A binder for this site on a DUF4288 domain-containing protein from Gammaproteobacteria had to reconcile two kinds of chemistry. The target's Tyr16, Tyr17, Leu20, Phe69 and Pro70 offered largely nonpolar surface, while Arg63, Arg64, Glu73, Lys76 and Asp79 presented charges that would be costly to bury unpaired. All structures and effects on binding described here were computed, and none was tested experimentally.

Target sequence: MLGLVKGNDQTIGFVYYCLLCGVINMDEVNRWAEKVIGENEVSDLPDYIFDLIDFKGEVTELRRLIGLFPSWECTKAQDRAVCGIAVKRGEKLSQDDVSFNEEQALEALKKHPEIEKLFRETFPFIDL

Starting minibinder, 64 residues: QIFYFSPKVFNPGGYIFLRLLIKAAEAGNESAGVTDDELEQFREMLAKFEAAEAAEEEEDDDDD

Computed backbone of the complex, before any changes:
């Protein structure tokens, strides 16, 4: 199962979350969609994947395009670990927006190798 | 009967997205396509997320 459809949507849920929190950008969502198309039979893929390869609209438009609500669940520590990925990619955390600093985010990432593994598996085209 | 104590999980993407959709709808803008009924539903969902977060803060006395 690819994790792309209602009832089994963990993969799209993680991509959605990474985009929403700023760890990846829309260009990287486009490239992810290309990866998915290249790795799978067309008949196994939901239609929205093909729309995502060149989508340039607002993030809020994705709800209607994808037809799914963001669904990926994690612990608070795992969420902090995802912020650690953003830090590794050179994003600055706003002190007004988060209760932890960049060093804490990087430490959380070290403690949660399953998060880095999931990110690398999902976005193998990103040099992390 | 089996009782579990699971790690607390939440939906961080859903939380971020609800705030974004509500903000867009309240600004009166956009191709977000949020109906009045959906907006009320999203506000209720957001309240649930925020209530769960507040409960964690009461249990999780600081540090981290």

## Mutant 1: position 9

Val9 to Arg, in a binder loop, counted as a winner for predicted binding. Valine had packed against the target's Glu73 and Cys74. Arginine kept that packing and added a hydrogen bond to the Glu73 backbone, the likely source of the gain. This mutant became the best design so far.

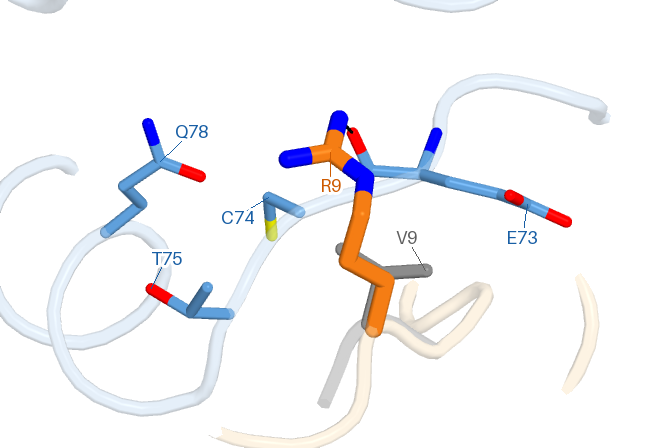
Val9 to Arg beside the target's Glu73 and Cys74, with the old side chain gray, the new one orange and target residues blue. Each close-up shows one of several predicted models, with close polar atoms joined by dashes; some don't hold up in repeat predictions, and the text doesn't count them.

## Mutant 2: positions 13, 16 and 17

Once Gly13 to Phe, Ile16 to Arg and Phe17 to Leu were in the binder's first helix, predicted affinity was far lower. Gly13 had grazed the target's Tyr17, Leu20 and Pro70, Ile16 had lain against its Leu20 and Cys21, and Phe17 had covered a patch including Tyr16 and Phe69. No reliable complex emerged, and this mutant alone could not show why.

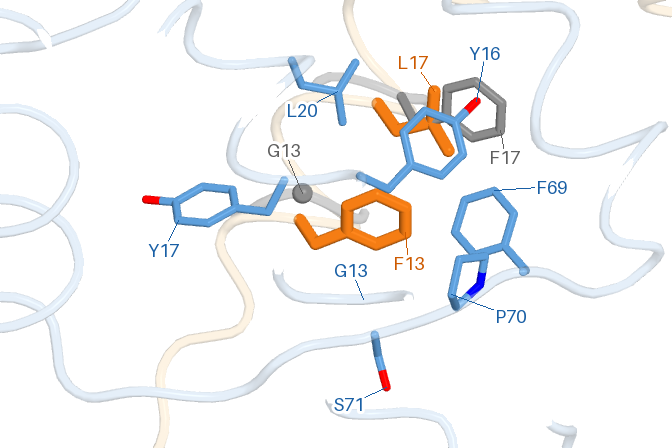
Phe17 to Leu and Gly13 to Phe near the target's Tyr16, Tyr17, Leu20, Phe69 and Pro70.

## Mutant 3: position 13

With Gly13 to Phe by itself, predicted binding got far worse. Again there was no dependable pose. Glycine lacks a side chain, and its light contact suggested that the helix passed too close to the target to admit a ring.

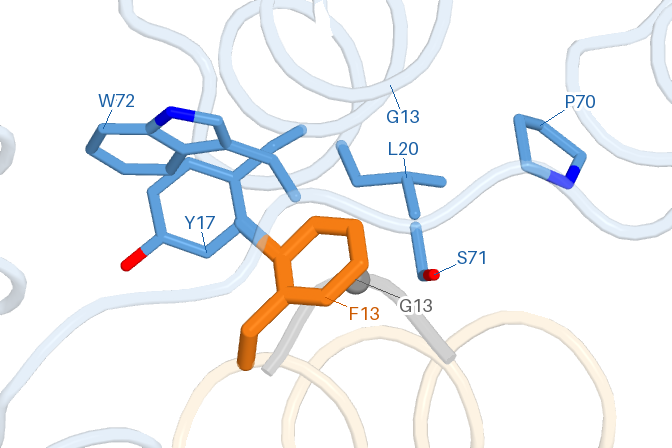
Gly13 to Phe near the target's Tyr17, Leu20 and Pro70.

## Mutant 4: positions 9, 14, 17 and 53

The effect of Arg9 to His, Gly14 to Pro, Phe17 to Leu and Glu53 to Arg on predicted binding was strongly negative. The binder shifted. His9 lost the hydrogen bond to the target's Glu73, Leu17 covered less surface, and Arg53 gave up a salt bridge to the target's Lys76. Pro14 packed against the target's Phe69 and Ser71, but may have strained its helix.

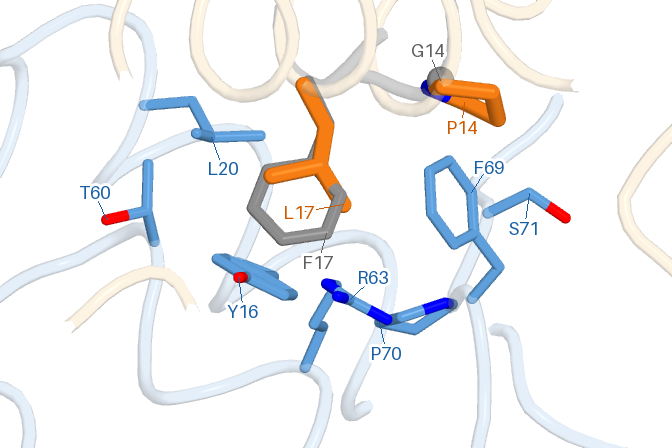
Phe17 to Leu and Gly14 to Pro near the target's Tyr16, Leu20, Phe69 and Ser71.

## Mutant 5: positions 10, 17, 18 and 56

Computationally, the binder carrying Phe10 to Asn, Phe17 to Val, Leu18 to Asp and Glu56 to Asp bound far less favorably than the best design so far. No convincing pose formed. Phe10 had rested on the target's Cys74, Thr75, Lys76 and Asp79, Leu18 on its Phe69, and Glu56 on its Lys76. Shrinking the aromatics and placing a charge against Phe69 plausibly undermined the nonpolar packing.

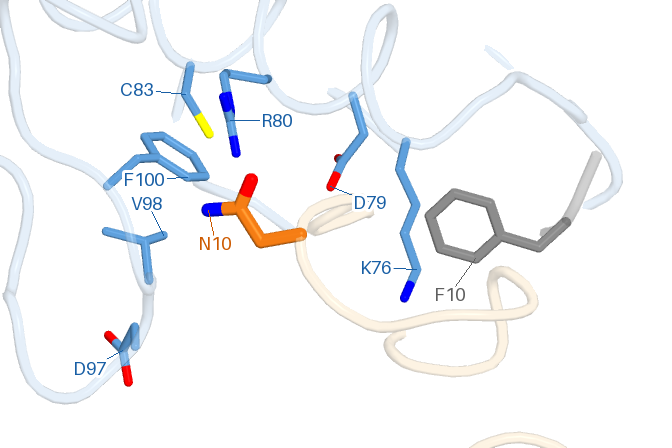
Phe10 to Asn, overlaid on the earlier pose, near the target's Lys76, Asp79 and Cys83.

## Mutant 6: positions 9, 14, 32 and 38

Together, Arg9 to Lys, Gly14 to Ala, Ala32 to Glu and Glu38 to Leu proved a heavy loser for predicted binding. The binder found no trustworthy placement. Leucine could not replace Glu38's salt bridge to the target's Arg63, and larger residues at 14 and 32 may have crowded spots that had only brushed the target.

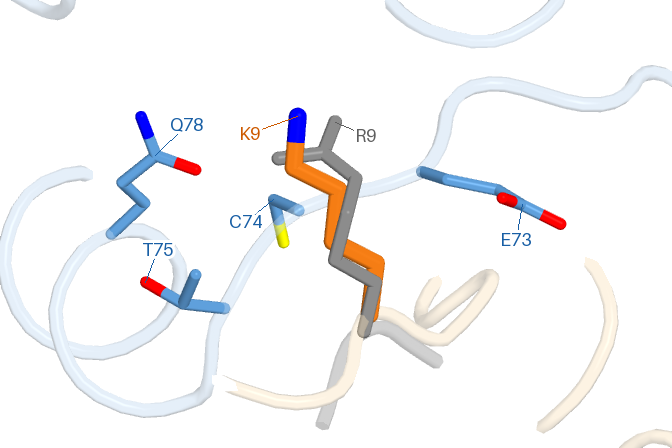
Arg9 to Lys beside the target's Glu73, Cys74 and Thr75.

## Mutant 7: positions 17, 31 and 33

With Phe17 to Trp, Ser31 to Tyr and Gly33 to Trp in place, expected affinity was much lower. The complex could not be modeled with confidence. Phe17 was already closely surrounded, while loop residue Ser31 had skimmed the target's Glu58 and Glu61, and Gly33's backbone had hydrogen-bonded to its Arg63. The larger rings probably demanded too much room.

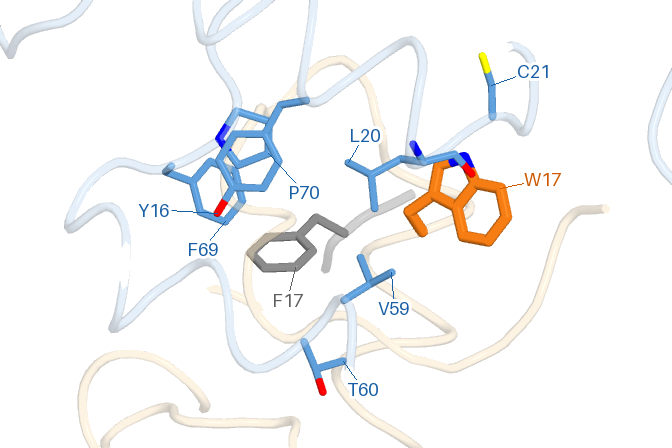
Phe17 to Trp, overlaid on the earlier pose, among the target's Tyr16, Leu20, Phe69 and Pro70.

## Mutant 8: position 2

When it came to Ile2 to Leu, predicted binding stayed about where it was. Neither side chain, near the binder's amino terminus, touched the target consistently. The best design so far still carried only Val9 to Arg.

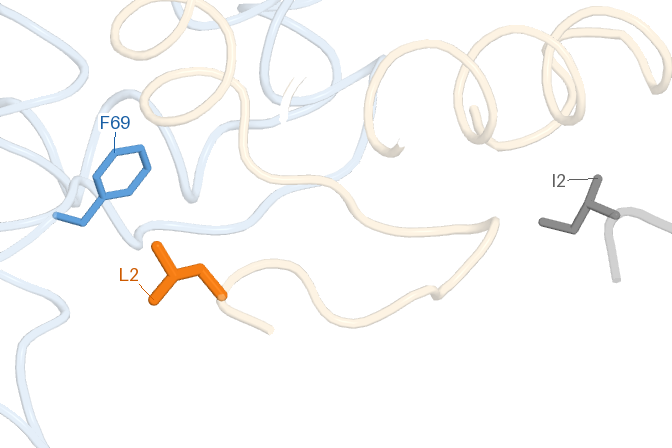
Ile2 to Leu, with the old binder overlaid on the new pose and the target's Phe69 drawn.

## Mutant 9: positions 16, 17, 19 and 57

Ile16 to Arg, Phe17 to Leu, Arg19 to Lys and Glu57 to Asp had a positive effect on predicted binding. Arg16 retained isoleucine's packing on the target's Leu20 and Cys21 and added a salt bridge to Asp79, a natural role for a long hydrocarbon stem with a charged tip. Leu17 still occupied most of the nonpolar patch. Lys19 newly paired with the target's Asp97, and Asp57 preserved a bridge to its Lys76. No mutation could be credited alone, and all four were carried forward.

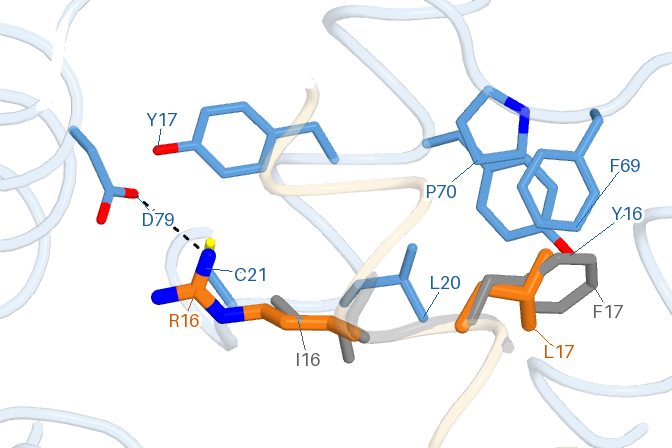
Phe17 to Leu and Ile16 to Arg near the target's Tyr16, Leu20, Cys21, Phe69 and Asp79.

## Mutant 10: positions 9, 21 and 38

In the calculations, the binder carrying Arg9 to Val, Leu21 to Tyr and Glu38 to Asp bound much less favorably than the best design so far. Val9 kept the loop's packing, and Tyr21 added hydrogen bonds to the target's Thr60 and Arg63. However, Asp38, perhaps too short, lost the salt bridges to the target's Arg63 and Arg64. The binder's Gly33 also released Arg63, and its Lys19 released Asp97.

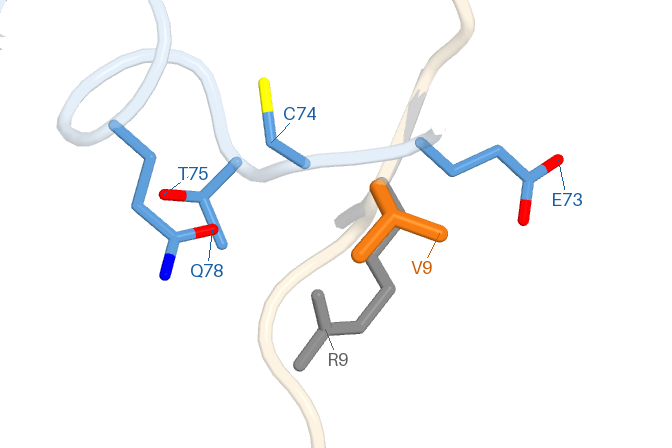
Arg9 to Val beside the target's Glu73 and Cys74.

## Mutant 11: positions 9, 16, 19 and 56

The combination of Arg9 to Leu, Arg16 to Glu, Lys19 to Phe and Glu56 to Gln ranked as a major loser for predicted binding. No credible pose resulted. Arg16 and Lys19 had paired with the target's Asp79 and Asp97, so reversing one charge and removing the other likely spoiled the match to this acidic region.

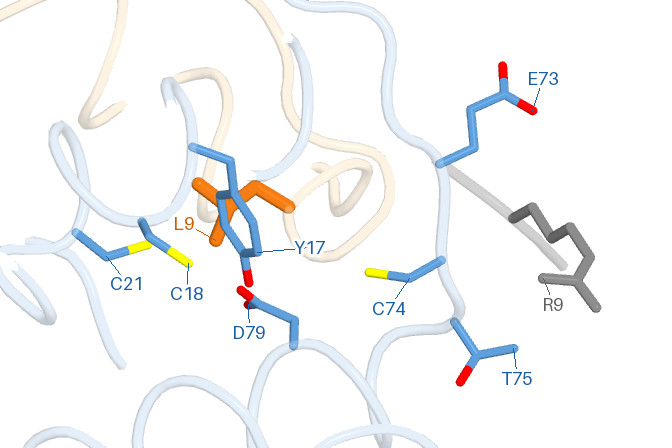
Arg9 to Leu, overlaid on the earlier pose, near the target's Glu73, Cys74 and Thr75.

## Mutant 12: positions 20, 31 and 56

After Leu20 to Lys, Ser31 to Gln and Glu56 to Lys entered the binder, predicted affinity was essentially unchanged. Lys20 packed on the target's Leu20, which leucine had only grazed, Gln31 remained peripheral, and Lys56 left the target's Lys76. The binder's Arg9 gained a salt bridge to Glu73 while its Lys19 lost one to Asp97, so the changes may have canceled. They were not kept.

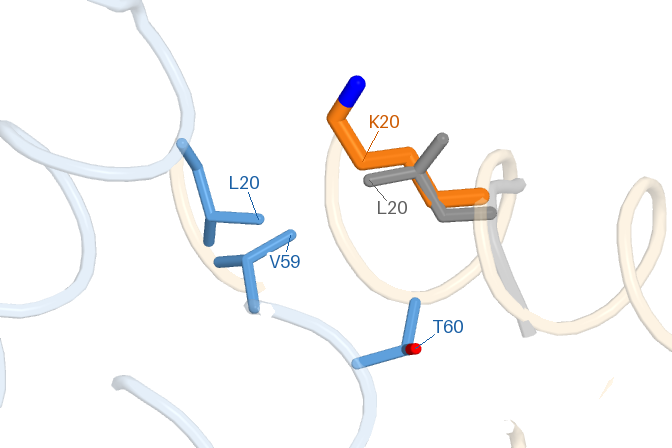
The binder's Leu20 to Lys near the target's Leu20, Val59 and Thr60.

## Mutant 13: positions 10, 12 and 16

With Phe10 to Leu, Pro12 to Lys and Arg16 to Ile, modeled binding worsened sharply. Leu10 lost phenylalanine's packing and the backbone hydrogen bond to the target's Cys74. Lys12 touched the target's Asp79 instead of its Tyr17 and Cys74, and Ile16 could not form a salt bridge. The binder moved, suggesting that these residues had jointly held it in register.

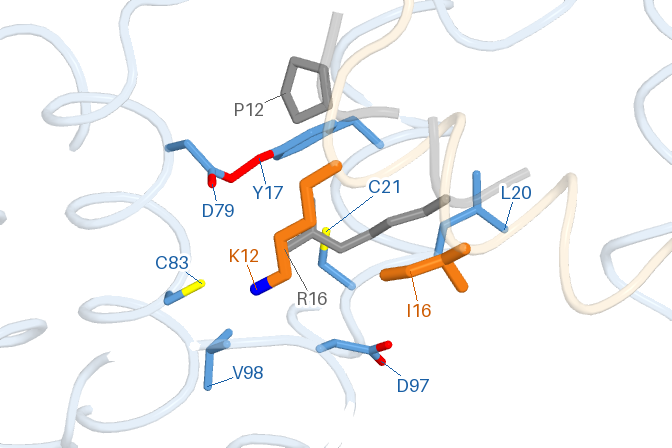
Arg16 to Ile and Pro12 to Lys near the target's Tyr17, Leu20, Cys21 and Asp79.

## Mutant 14: position 13

The effect of Gly13 to Phe, now alongside Arg16 and Leu17, on computed binding was strongly negative. Once more no reliable pose appeared. The smaller residue at 17 had apparently opened no room where glycine approached the target's Tyr17, Leu20 and Pro70.

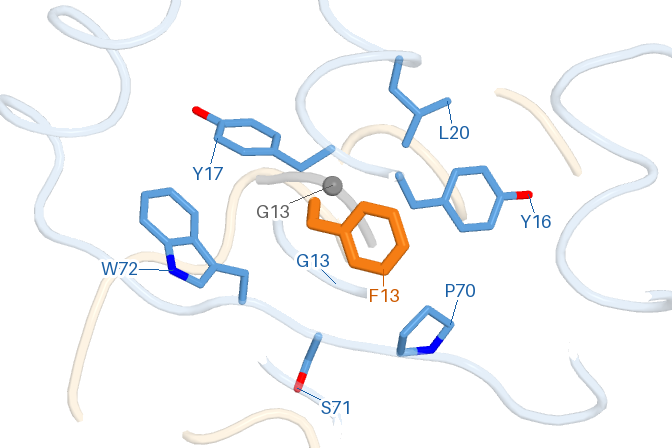
Gly13 to Phe near the target's Tyr16, Tyr17, Leu20 and Pro70.

## Mutant 15: positions 31, 56 and 64

Computationally, the binder carrying Ser31 to Lys, Glu56 to Ala and Asp64 to Asn bound more favorably than the best design so far. Lys31 only skimmed the target's Glu61, Ala56 still packed on its Lys76, and Asn64 stayed clear. The binder's Phe49 gained contact with Phe69, but the salt bridges from Lys19 and Asp57 disappeared. The contacts did not clearly explain the gain. All three mutations were carried forward.

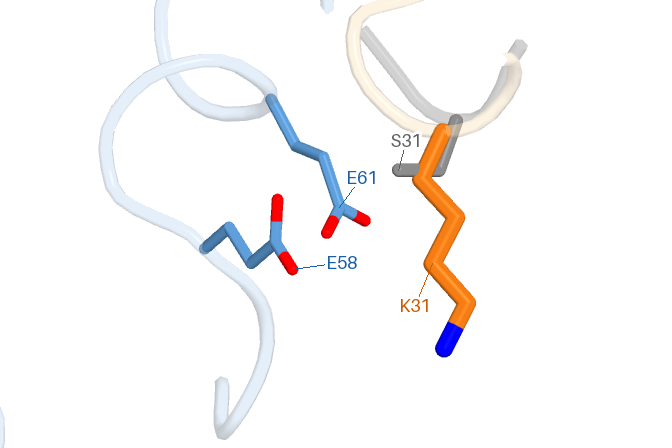
Ser31 to Lys near the target's Glu58 and Glu61.

## Mutant 16: positions 9, 49, 53 and 56

Arg9 to Asn, Phe49 to Tyr, Glu53 to Ala and Ala56 to Glu made a loser for predicted binding. Asn9 scarcely reached the target's Glu73 and Cys74, Tyr49 left its Phe69, and positions 53 and 56 withdrew from its Lys76. The binder's Phe10 also lost some packing, so several small losses probably added up.

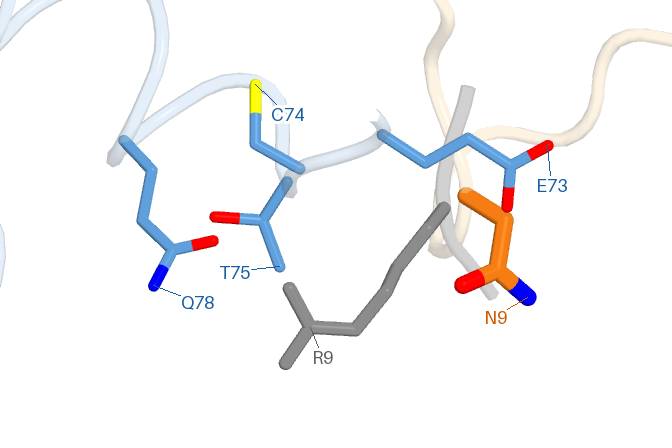
Arg9 to Asn beside the target's Glu73 and Cys74.

## What the target favored

Mutant 15 was the best design overall, with a confidently modeled interface and far better predicted binding than the start.

Final sequence: QIFYFSPKRFNPGGYRLLKLLIKAAEAGNEKAGVTDDELEQFREMLAKFEAAEAAADEEDDDDN

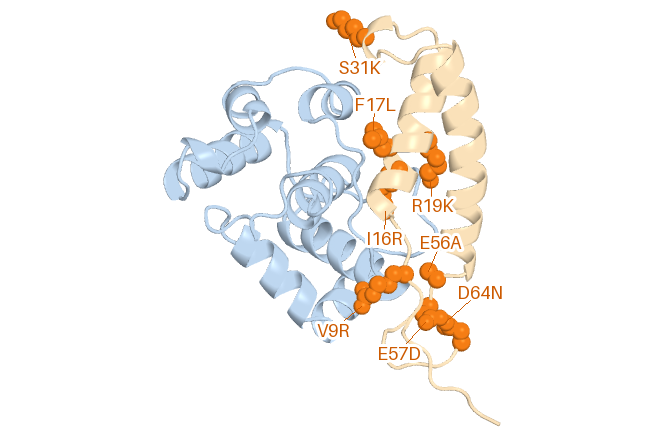
The final complex, with the target pale blue, the binder pale orange and side chains differing from the start as orange spheres.

The predictions favored a nonpolar center: the binder's Pro12 against the target's Tyr17 and Cys74, Leu17 against its Tyr16, Leu20 and Phe69, and Leu18 and Phe49 against Phe69. The binder's Phe10 and Asn11 fastened an adjoining loop through hydrogen bonds to the target backbone at Cys74 and Pro70.

Around that center, they favored long charged side chains: Arg9 along the target's Glu73, Arg16 reaching its Asp79, and Glu38 paired with its Arg63 and Arg64, which the binder's Gly33 backbone also held.

Only the benefit of Arg9 and the penalty for Phe13 were isolated by single mutations, the latter arguing for keeping Gly13. Combined mutants cautioned, less conclusively, against enlarging Gly14 or Gly33, shrinking Phe10, shortening or neutralizing Glu38, and placing acidic residues at binder positions 16 or 18.